# Minibinder mutations against an ImmA/IrrE family metallo-endopeptidase

The target is an ImmA/IrrE family metallo-endopeptidase from Comamonadaceae, or possibly one domain of it.

Target sequence: MSQPLHEGFPVAPLSRARIRAAAVHARRILELPDGRINIPRLLDKLSQYGIHYDVFDQKSEPVPREVEACYVPEDRTLYIRDTVHAEMEKGGNRSRFTFGHELGHAVLAHRRTLNRQSGSTIPIYCGSEWQANCFAAEFIMPLTEITKFNLYSVDAIAEHFGVSPAAAGFRLDDLTKKGEIRKKP

Starting binder sequence: MSEEEAIARFAVEQMYIVAMEAPKVFKLLAAIFKDDPEYQELLRRLAEKYKDNPRLREILREV

Computed backbone of the complex, before any changes:
């Protein structure tokens, strides 16, 4: 098992609007209810479509501790660290955004180009990390629910979607800065 | 060859692999991007490059 590295590679440009549309469609097709996503149930549903998952542990793999999950397009599998998977089973807040990020790589079809063969290792992260983060934000914390439920504070977003205050804060700041929602006093 | 063209050709090859190996995943992704004109252009490229593949033609008829 090679160590994962953050490497950017060029991907086809995707605007935020296109990523949002993809996230909205994905939620509808996957029949996700409002609120926090039940990640274990979603993983099972994705497996029925042929997007698999596998749990790995620290002892079995020489993987840096910071790698919580990764999507491998060659076998269409989401590899998830055992401690992260256990947190998902408990309904914890920290893993939803990480899951959304890796699902973004799957939905947006991120792959290294074949003109630079990287061998047989598990993919090292690509430079299209912005697109995956954008997908995660749109998929996990959709704008339509934010407006529908008046989720205009960090605490409201974090509680409703079951994400960390950091992820909720980033979403709130980004939507406000882009003029898509108004700040609340 | 431009970087954008190289990326598009690579994307078409990956779409082909997914369509052949995991047609349910291919159909899911096609549904997710059904209104995306750039994705539809990649589908047209895929269909043209592999027009002599009857299994792919059948899969593409469904997307």
């Amino acid at each position: 098992m090679s160590q994962p590295l953050h490497e950017g590679f060029p991907v086809a440009p995707l605007s935020r609007a296109r990523i949002r549309a993809a996230a909205v469609h994905a939620r509808r097709i996957l029949e996700l209810p409002d609120g926090r996503i039940n990640i274990p149930r979603l993983l099972d549903k994705l497996s029925q479509y042929g997007i698999h998952y596998d749990v790995f542990d620290q002892k079995s793999e020489p993987v840096p501790r910071e790698v919580e999950a990764c999507y491998v397009p060659e076998d269409r599998t989401l590899y998830i660290r055992d401690t992260v998977h256990a947190e998902m089973e408990k309904g914890g807040n920290r893993s939803r955004f990480t899951f959304g990020h890796e699902l973004g790589h799957a939905v947006l079809a991120h792959r290294r180009t074949l003109n630079r063969q990287s061998g047989s290792t598990i993919p090292i992260y690509c430079g299209s990390e912005w697109q995956a983060n954008c997908f995660a934000a749109e998929f996990i914390m959709p704008l339509t629910e934010i407006t529908k439920f008046n989720l205009y504070s960090v605490d409201a977003i974090a509680e409703h979607f079951g994400v960390s205050p950091a992820a909720a804060g980033f979403r709130l700041d980004d939507l406000t800065k882009k003029g898509e929602i108004r700040k609340k006093p | 060859m431009s970087e954008e063209e190289a990326i598009a050709r690579f994307a078409v090859e990956q779409m082909y692999i997914v369509a052949m190996e995991a047609p349910k995943v291919f159909k899911l992704l096609a549904a997710i991007f059904k209104d995306d004109p750039e994705y539809q252009e990649l589908l047209r490229r895929l269909a043209e490059k592999y027009k002599d593949n009857p299994r792919l033609r059948e899969i593409l008829r469904e997307v």

All structures and binding effects described here are predicted by computation; none has been measured.

## The end of binder helix 1

Step 1 tests Glu21Met, replacing a binder glutamate that forms a salt bridge with target Arg76. The predicted effect is strongly negative, and the starting design remains the current lead. The variant cannot be placed reliably on the target. Methionine has no charge to pair with arginine, so loss of the salt bridge is a likely cause.

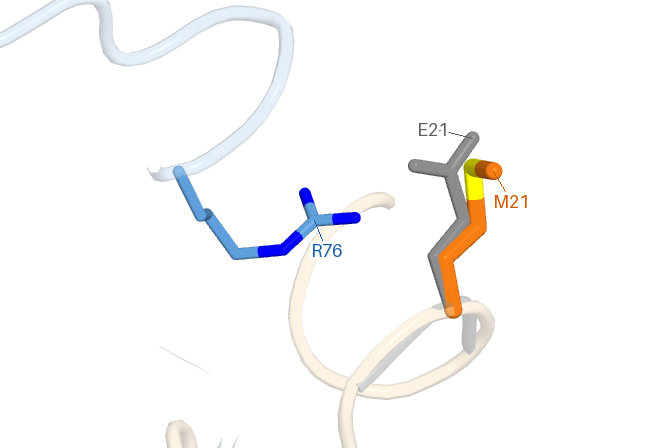
Glu21Met near target Arg76, overlaid on the starting pose, with the old side chain gray, the new one orange and target residues blue. In every panel, a dashed line is a polar contact in that particular model; the description keeps to bonds found in a majority of the models.

## Binder helix 2

In step 2, Leu28Lys changes a binder leucine that rests against target Tyr49. Predicted binding is much weaker, and the mutation is dropped. No dependable model of the complex emerges. The branched, nonpolar leucine probably covers the tyrosine ring better than a flexible, charged lysine can.

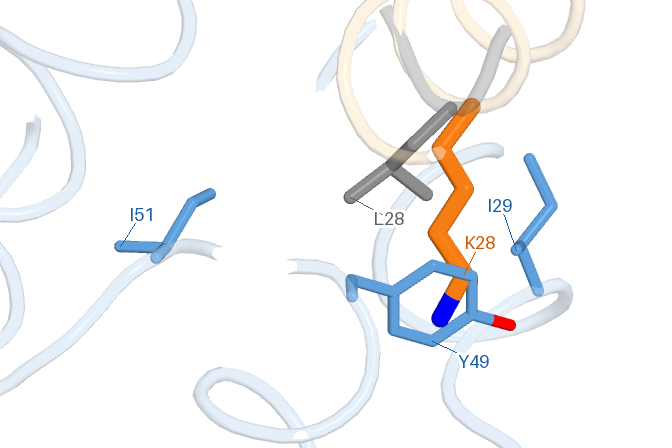
Leu28Lys overlaid on the starting pose, with target Ile29, Tyr49 and Ile51.

Step 3 introduces Ile32Tyr. The binder's isoleucine packs against target Ala22, Ala26 and Val107, and its backbone hydrogen-bonds to target His25. The mutation is predicted to impair binding severely and is not kept. The binding pose becomes uncertain, plausibly because a site formed by small nonpolar residues lacks room for a tyrosine ring and its hydroxyl.

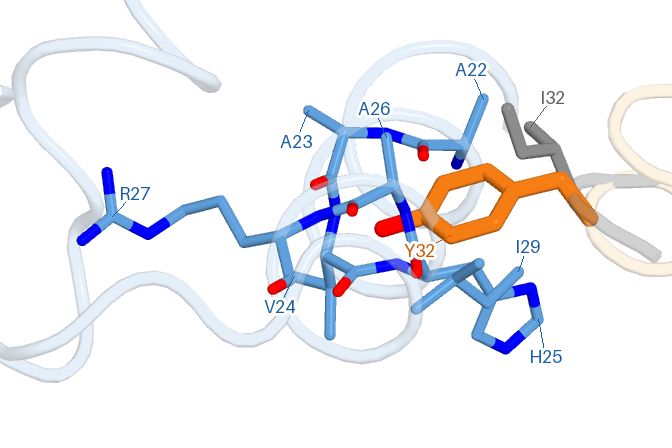
Ile32Tyr overlaid on the starting pose, with target residues including Ala22, His25 and Ala26.

Step 4, Leu29Gln, replaces a binder leucine in contact with target Val107. Predicted binding is much stronger, and this variant becomes the current lead. Gln29 only grazes target Val107, Leu108 and Ala109, but the contacts of binder helix 1 change. Ile7 moves from target Ala12 to Pro13, Ile17 and Glu21 gain packing and a salt bridge, respectively, with target Arg111, and Phe10 loses target Arg111 and Leu114. An amide may suit the nearby target backbone better than leucine does, although such light contacts do not by themselves explain so large a gain.

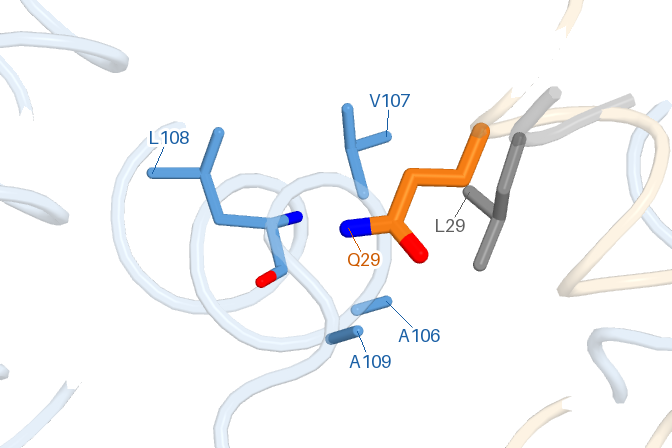
Leu29Gln beside target Ala106, Val107, Leu108 and Ala109.

## Along binder helix 1

Step 5 applies Phe10Arg to a binder phenylalanine that now packs only against target Thr113. The predicted effect is positive, so the mutation joins Leu29Gln in the current lead. Arg10 makes just a glancing contact with target Gln117. A charged side chain may be better suited than an aromatic ring to this polar, probably exposed spot, but no specific new interaction accounts for the gain.

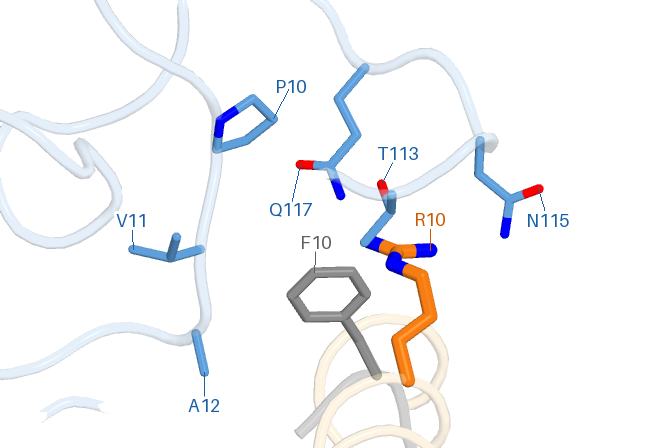
Phe10Arg with nearby target residues, including Thr113, Asn115 and Gln117.

In step 6, Glu21Arg reverses the charge of a binder residue that, in the current lead, lightly touches target Arg76 and Arg111. This is predicted to impair binding, and glutamate stays. Arg21 hydrogen-bonds through its backbone to Arg76 but brings a positive charge close to Arg111. Repulsion in place of attraction probably outweighs the new bond.

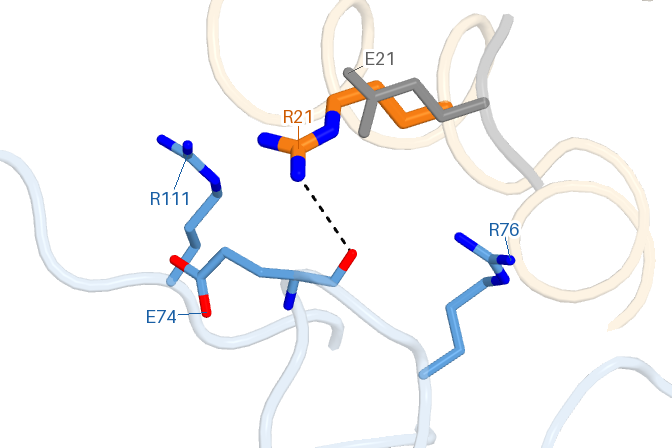
Glu21Arg among target Glu74, Arg76 and Arg111.

## The loop after binder helix 2

Step 7 makes the mutation Asp36Glu, at a binder aspartate that packs against target Arg18 and forms a salt bridge with it. Predicted binding is far weaker, leaving the current lead unchanged. The model no longer settles on a reliable pose. Since the charge is preserved, the extra methylene may misplace the carboxylate or disturb a loop shape that aspartate supports.

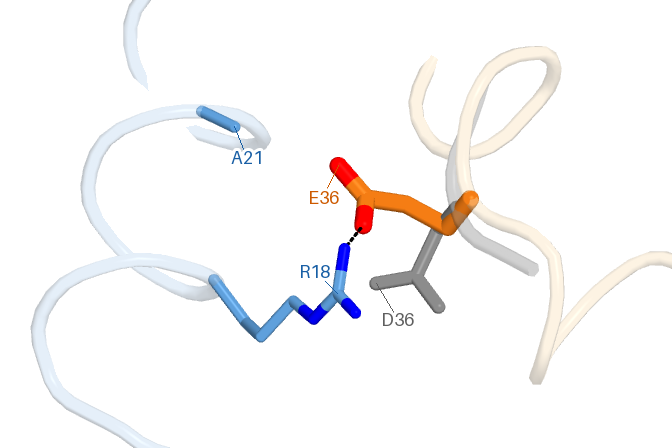
Asp36Glu near target Arg18 and Ala21.

## Binder helix 1 and the adjoining loop

Step 8, Ile7Leu, exchanges a binder isoleucine lying against target Pro13 for its isomer. The predicted effect is essentially neutral, and isoleucine is retained. Leu7 packs against target Cys126 instead, while binder Gln14 gains contact with target Arg111. One nonpolar contact seems to substitute for another, suggesting some tolerance of shape here.

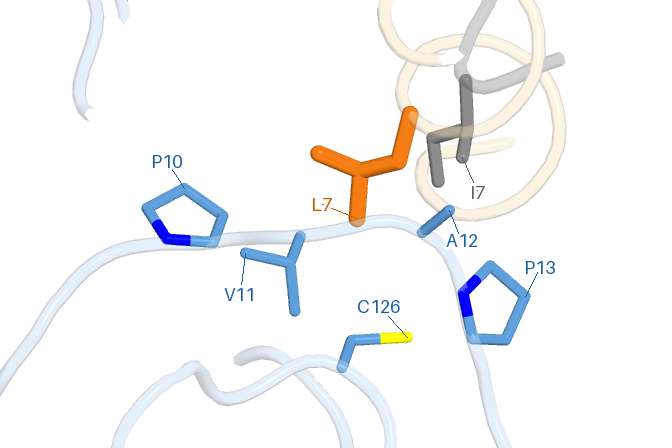
Ile7Leu with target Pro10, Val11, Ala12, Pro13 and Cys126.

Step 9 tests Glu21Tyr, at the binder glutamate in light contact with target Arg76 and Arg111. The mutation is predicted to impair binding greatly and is discarded. Tyr21 merely brushes Arg76, and new packing of binder Gln14 against target Arg111 and binder Gln29 against target Ala109 does not compensate. Methionine, arginine and tyrosine all remove a negative charge near the target's arginines, which suggests that this charge matters. Charge is unlikely to be the whole explanation, since arginine costs less than the neutral tyrosine.

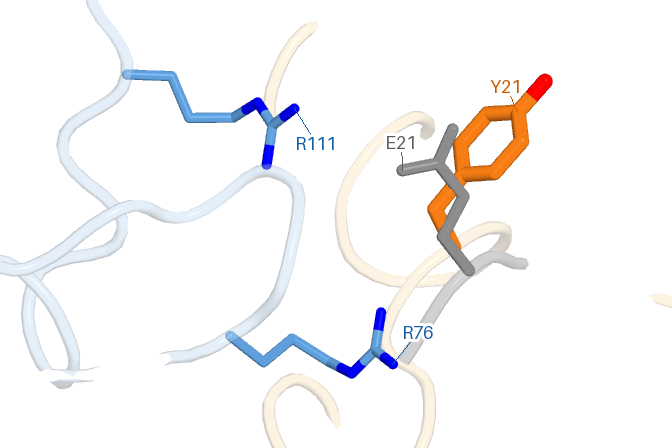
Glu21Tyr near target Arg76 and Arg111.

In step 10, Ala22Val enlarges the binder's loop alanine, which packs against target Arg76. The predicted effect is strongly negative, so alanine remains. The variant yields no trustworthy pose. Valine branches close to the backbone and may either crowd the target or strain the turn between the binder's first two helices.

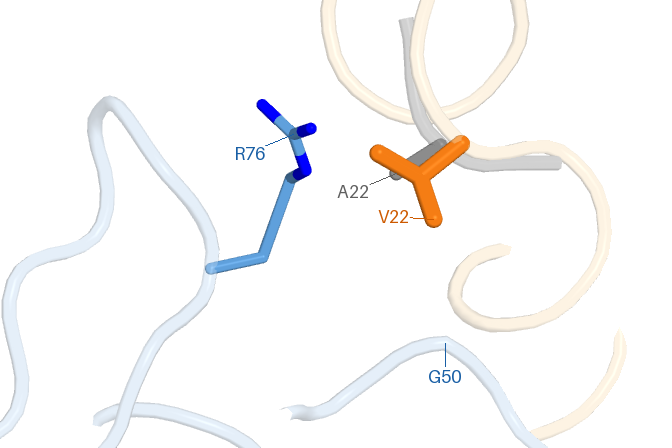
Ala22Val near target Gly50 and Arg76.

## The surface around target Arg18 and Leu108

Step 11 introduces Phe33Met at the end of binder helix 2, where the ring packs against target Leu14, Ala22 and Leu108. Predicted binding is weaker, and the mutation is not adopted. Met33 makes only faint contact with Leu14 and Ala22. Elsewhere, binder Arg10, Gln29 and Asp35 gain contacts with target Thr113, Ala109 and His25, respectively, and binder Lys24 loses target Gly50. The slender methionine probably fills this nonpolar patch less completely than phenylalanine.

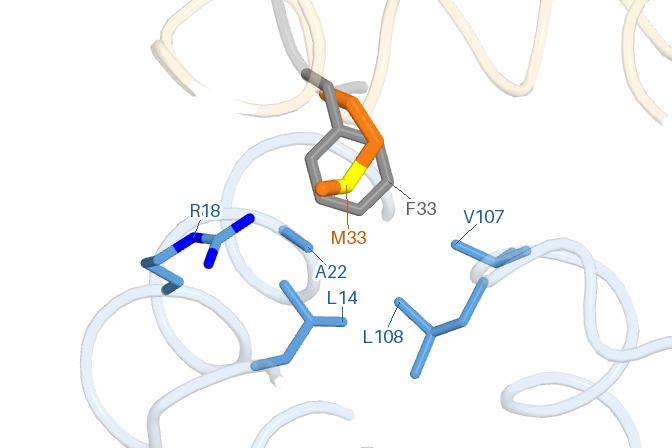
Phe33Met with target Leu14, Arg18, Ala22, Val107 and Leu108.

Step 12, Glu38Asn, alters a glutamate in binder helix 3 that packs against target Arg18 and shares a salt bridge with it. Binding is predicted to be much weaker, and the current lead stands. Asn38 still touches Arg18, and binder Gln29 gains contact with target Ala109, but the salt bridge is gone. Arg18 thus appears to favor a second acidic partner alongside binder Asp36.

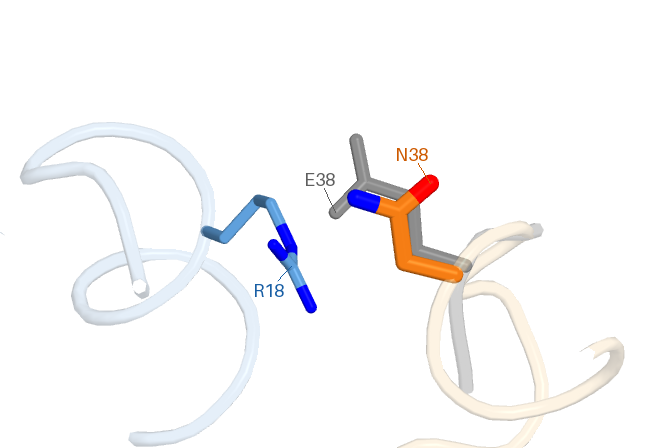
Glu38Asn beside target Arg18.

## The target segment from Val107 to Thr113

In step 13, Gln14Phe replaces a glutamine in binder helix 1 that only skims target Arg111 and Thr113. The predicted effect is strongly negative, and the mutation is set aside. Phe14 packs against both residues, yet binder Lys24 loses contact with target Gly50 and binder Val25 with target Arg76. The bulky ring may gain its local packing at the expense of the fit farther along the interface.

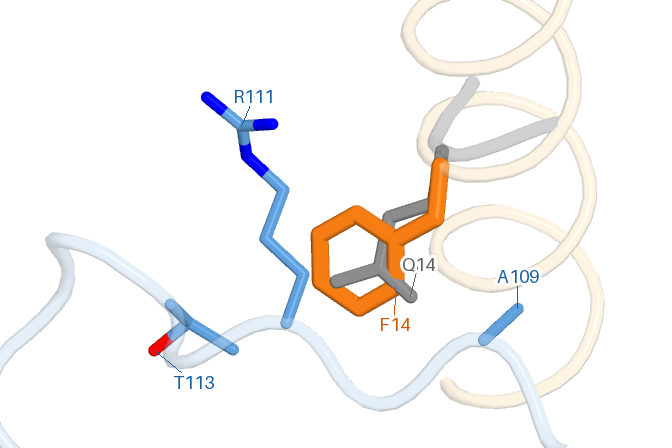
Gln14Phe with target Ala109, Arg111 and Thr113.

Step 14 applies Phe33Asn to the binder ring that sits against target Leu14, Ala22 and Leu108. This is predicted to impair binding, so phenylalanine is kept. Asn33 hydrogen-bonds to the backbone of target Val107, and the binder shifts. Binder Glu21 gains a salt bridge with target Arg76, and binder Val25 and Lys34 gain packing. However, the binder loses its Asp36 salt bridge to target Arg18, its Ile32 hydrogen bond to target His25 and its Lys24 contact with target Gly50. Together with the methionine result, this suggests that the ring's broad nonpolar surface helps seat the binder.

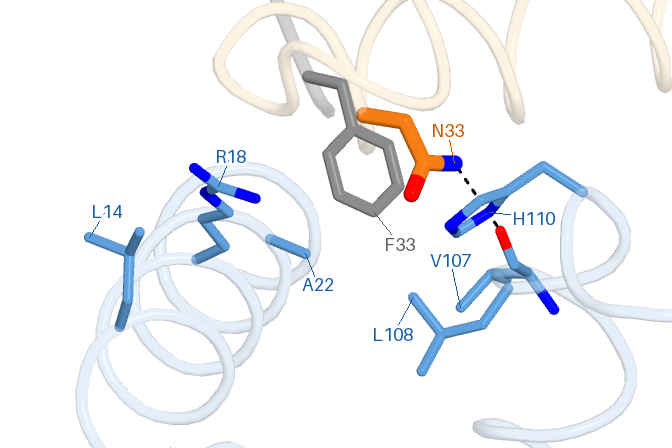
Phe33Asn with target residues including Leu14, Ala22, Val107 and Leu108.

Step 15, Gln14Asn, shortens the binder glutamine that lightly contacts target Arg111 and Thr113. Predicted binding is stronger, and the variant becomes the current lead. Asn14 hydrogen-bonds to the backbone of target Ala109 and packs against Arg111. The shorter side chain probably places its amide at a suitable distance from that backbone, without the bulk of phenylalanine.

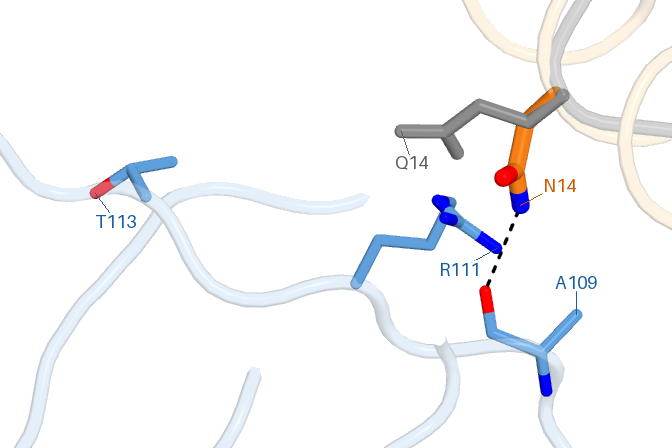
Gln14Asn with target Ala109, Arg111 and Thr113.

## The resulting complex

The best design overall carries Phe10Arg/Gln14Asn/Leu29Gln. Its predicted binding is much stronger than that of the starting design, and its interface is modelled with confidence. In this complex, binder Gln29 hydrogen-bonds to the backbone of target Ala106 and packs against Val107 and Ala109.

Final binder sequence: MSEEEAIARRAVENMYIVAMEAPKVFKLQAAIFKDDPEYQELLRRLAEKYKDNPRLREILREV

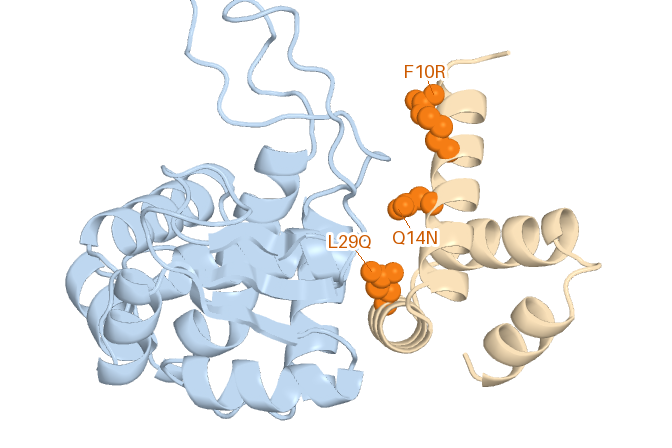
The whole final complex, with the target pale blue, the binder pale orange and the side chains that differ from the start as orange spheres.

## What the target favors in a binder

The predictions favor closely fitted nonpolar side chains along binder helix 2: Leu28 against target Tyr49, Ile32 against target Ala22, Ala26 and Val107, and Phe33 against target Ala22 and Leu108. Binder Val25, which was not varied, adds packing and a backbone hydrogen bond with target Tyr49. The small binder Ala22 is preferred next to target Arg76.

Near the target's arginines, the predictions favor acids: binder Asp36 and Glu38 at Arg18, and binder Glu21 near Arg76 and Arg111, although Glu21 makes no firm contact in the final model. Amides are favored beside the target backbone at Ala106 and Ala109, supplied by binder Gln29 and Asn14. Binder position 10 prefers arginine to phenylalanine for reasons the contacts leave unclear, and position 7 accepts isoleucine or leucine.

The changes to avoid, on these predictions, are added bulk at binder positions 14, 22 and 32, lysine at 28, loss of the ring at 33, loss of the negative charge at 21 or 38, and a longer acid at 36.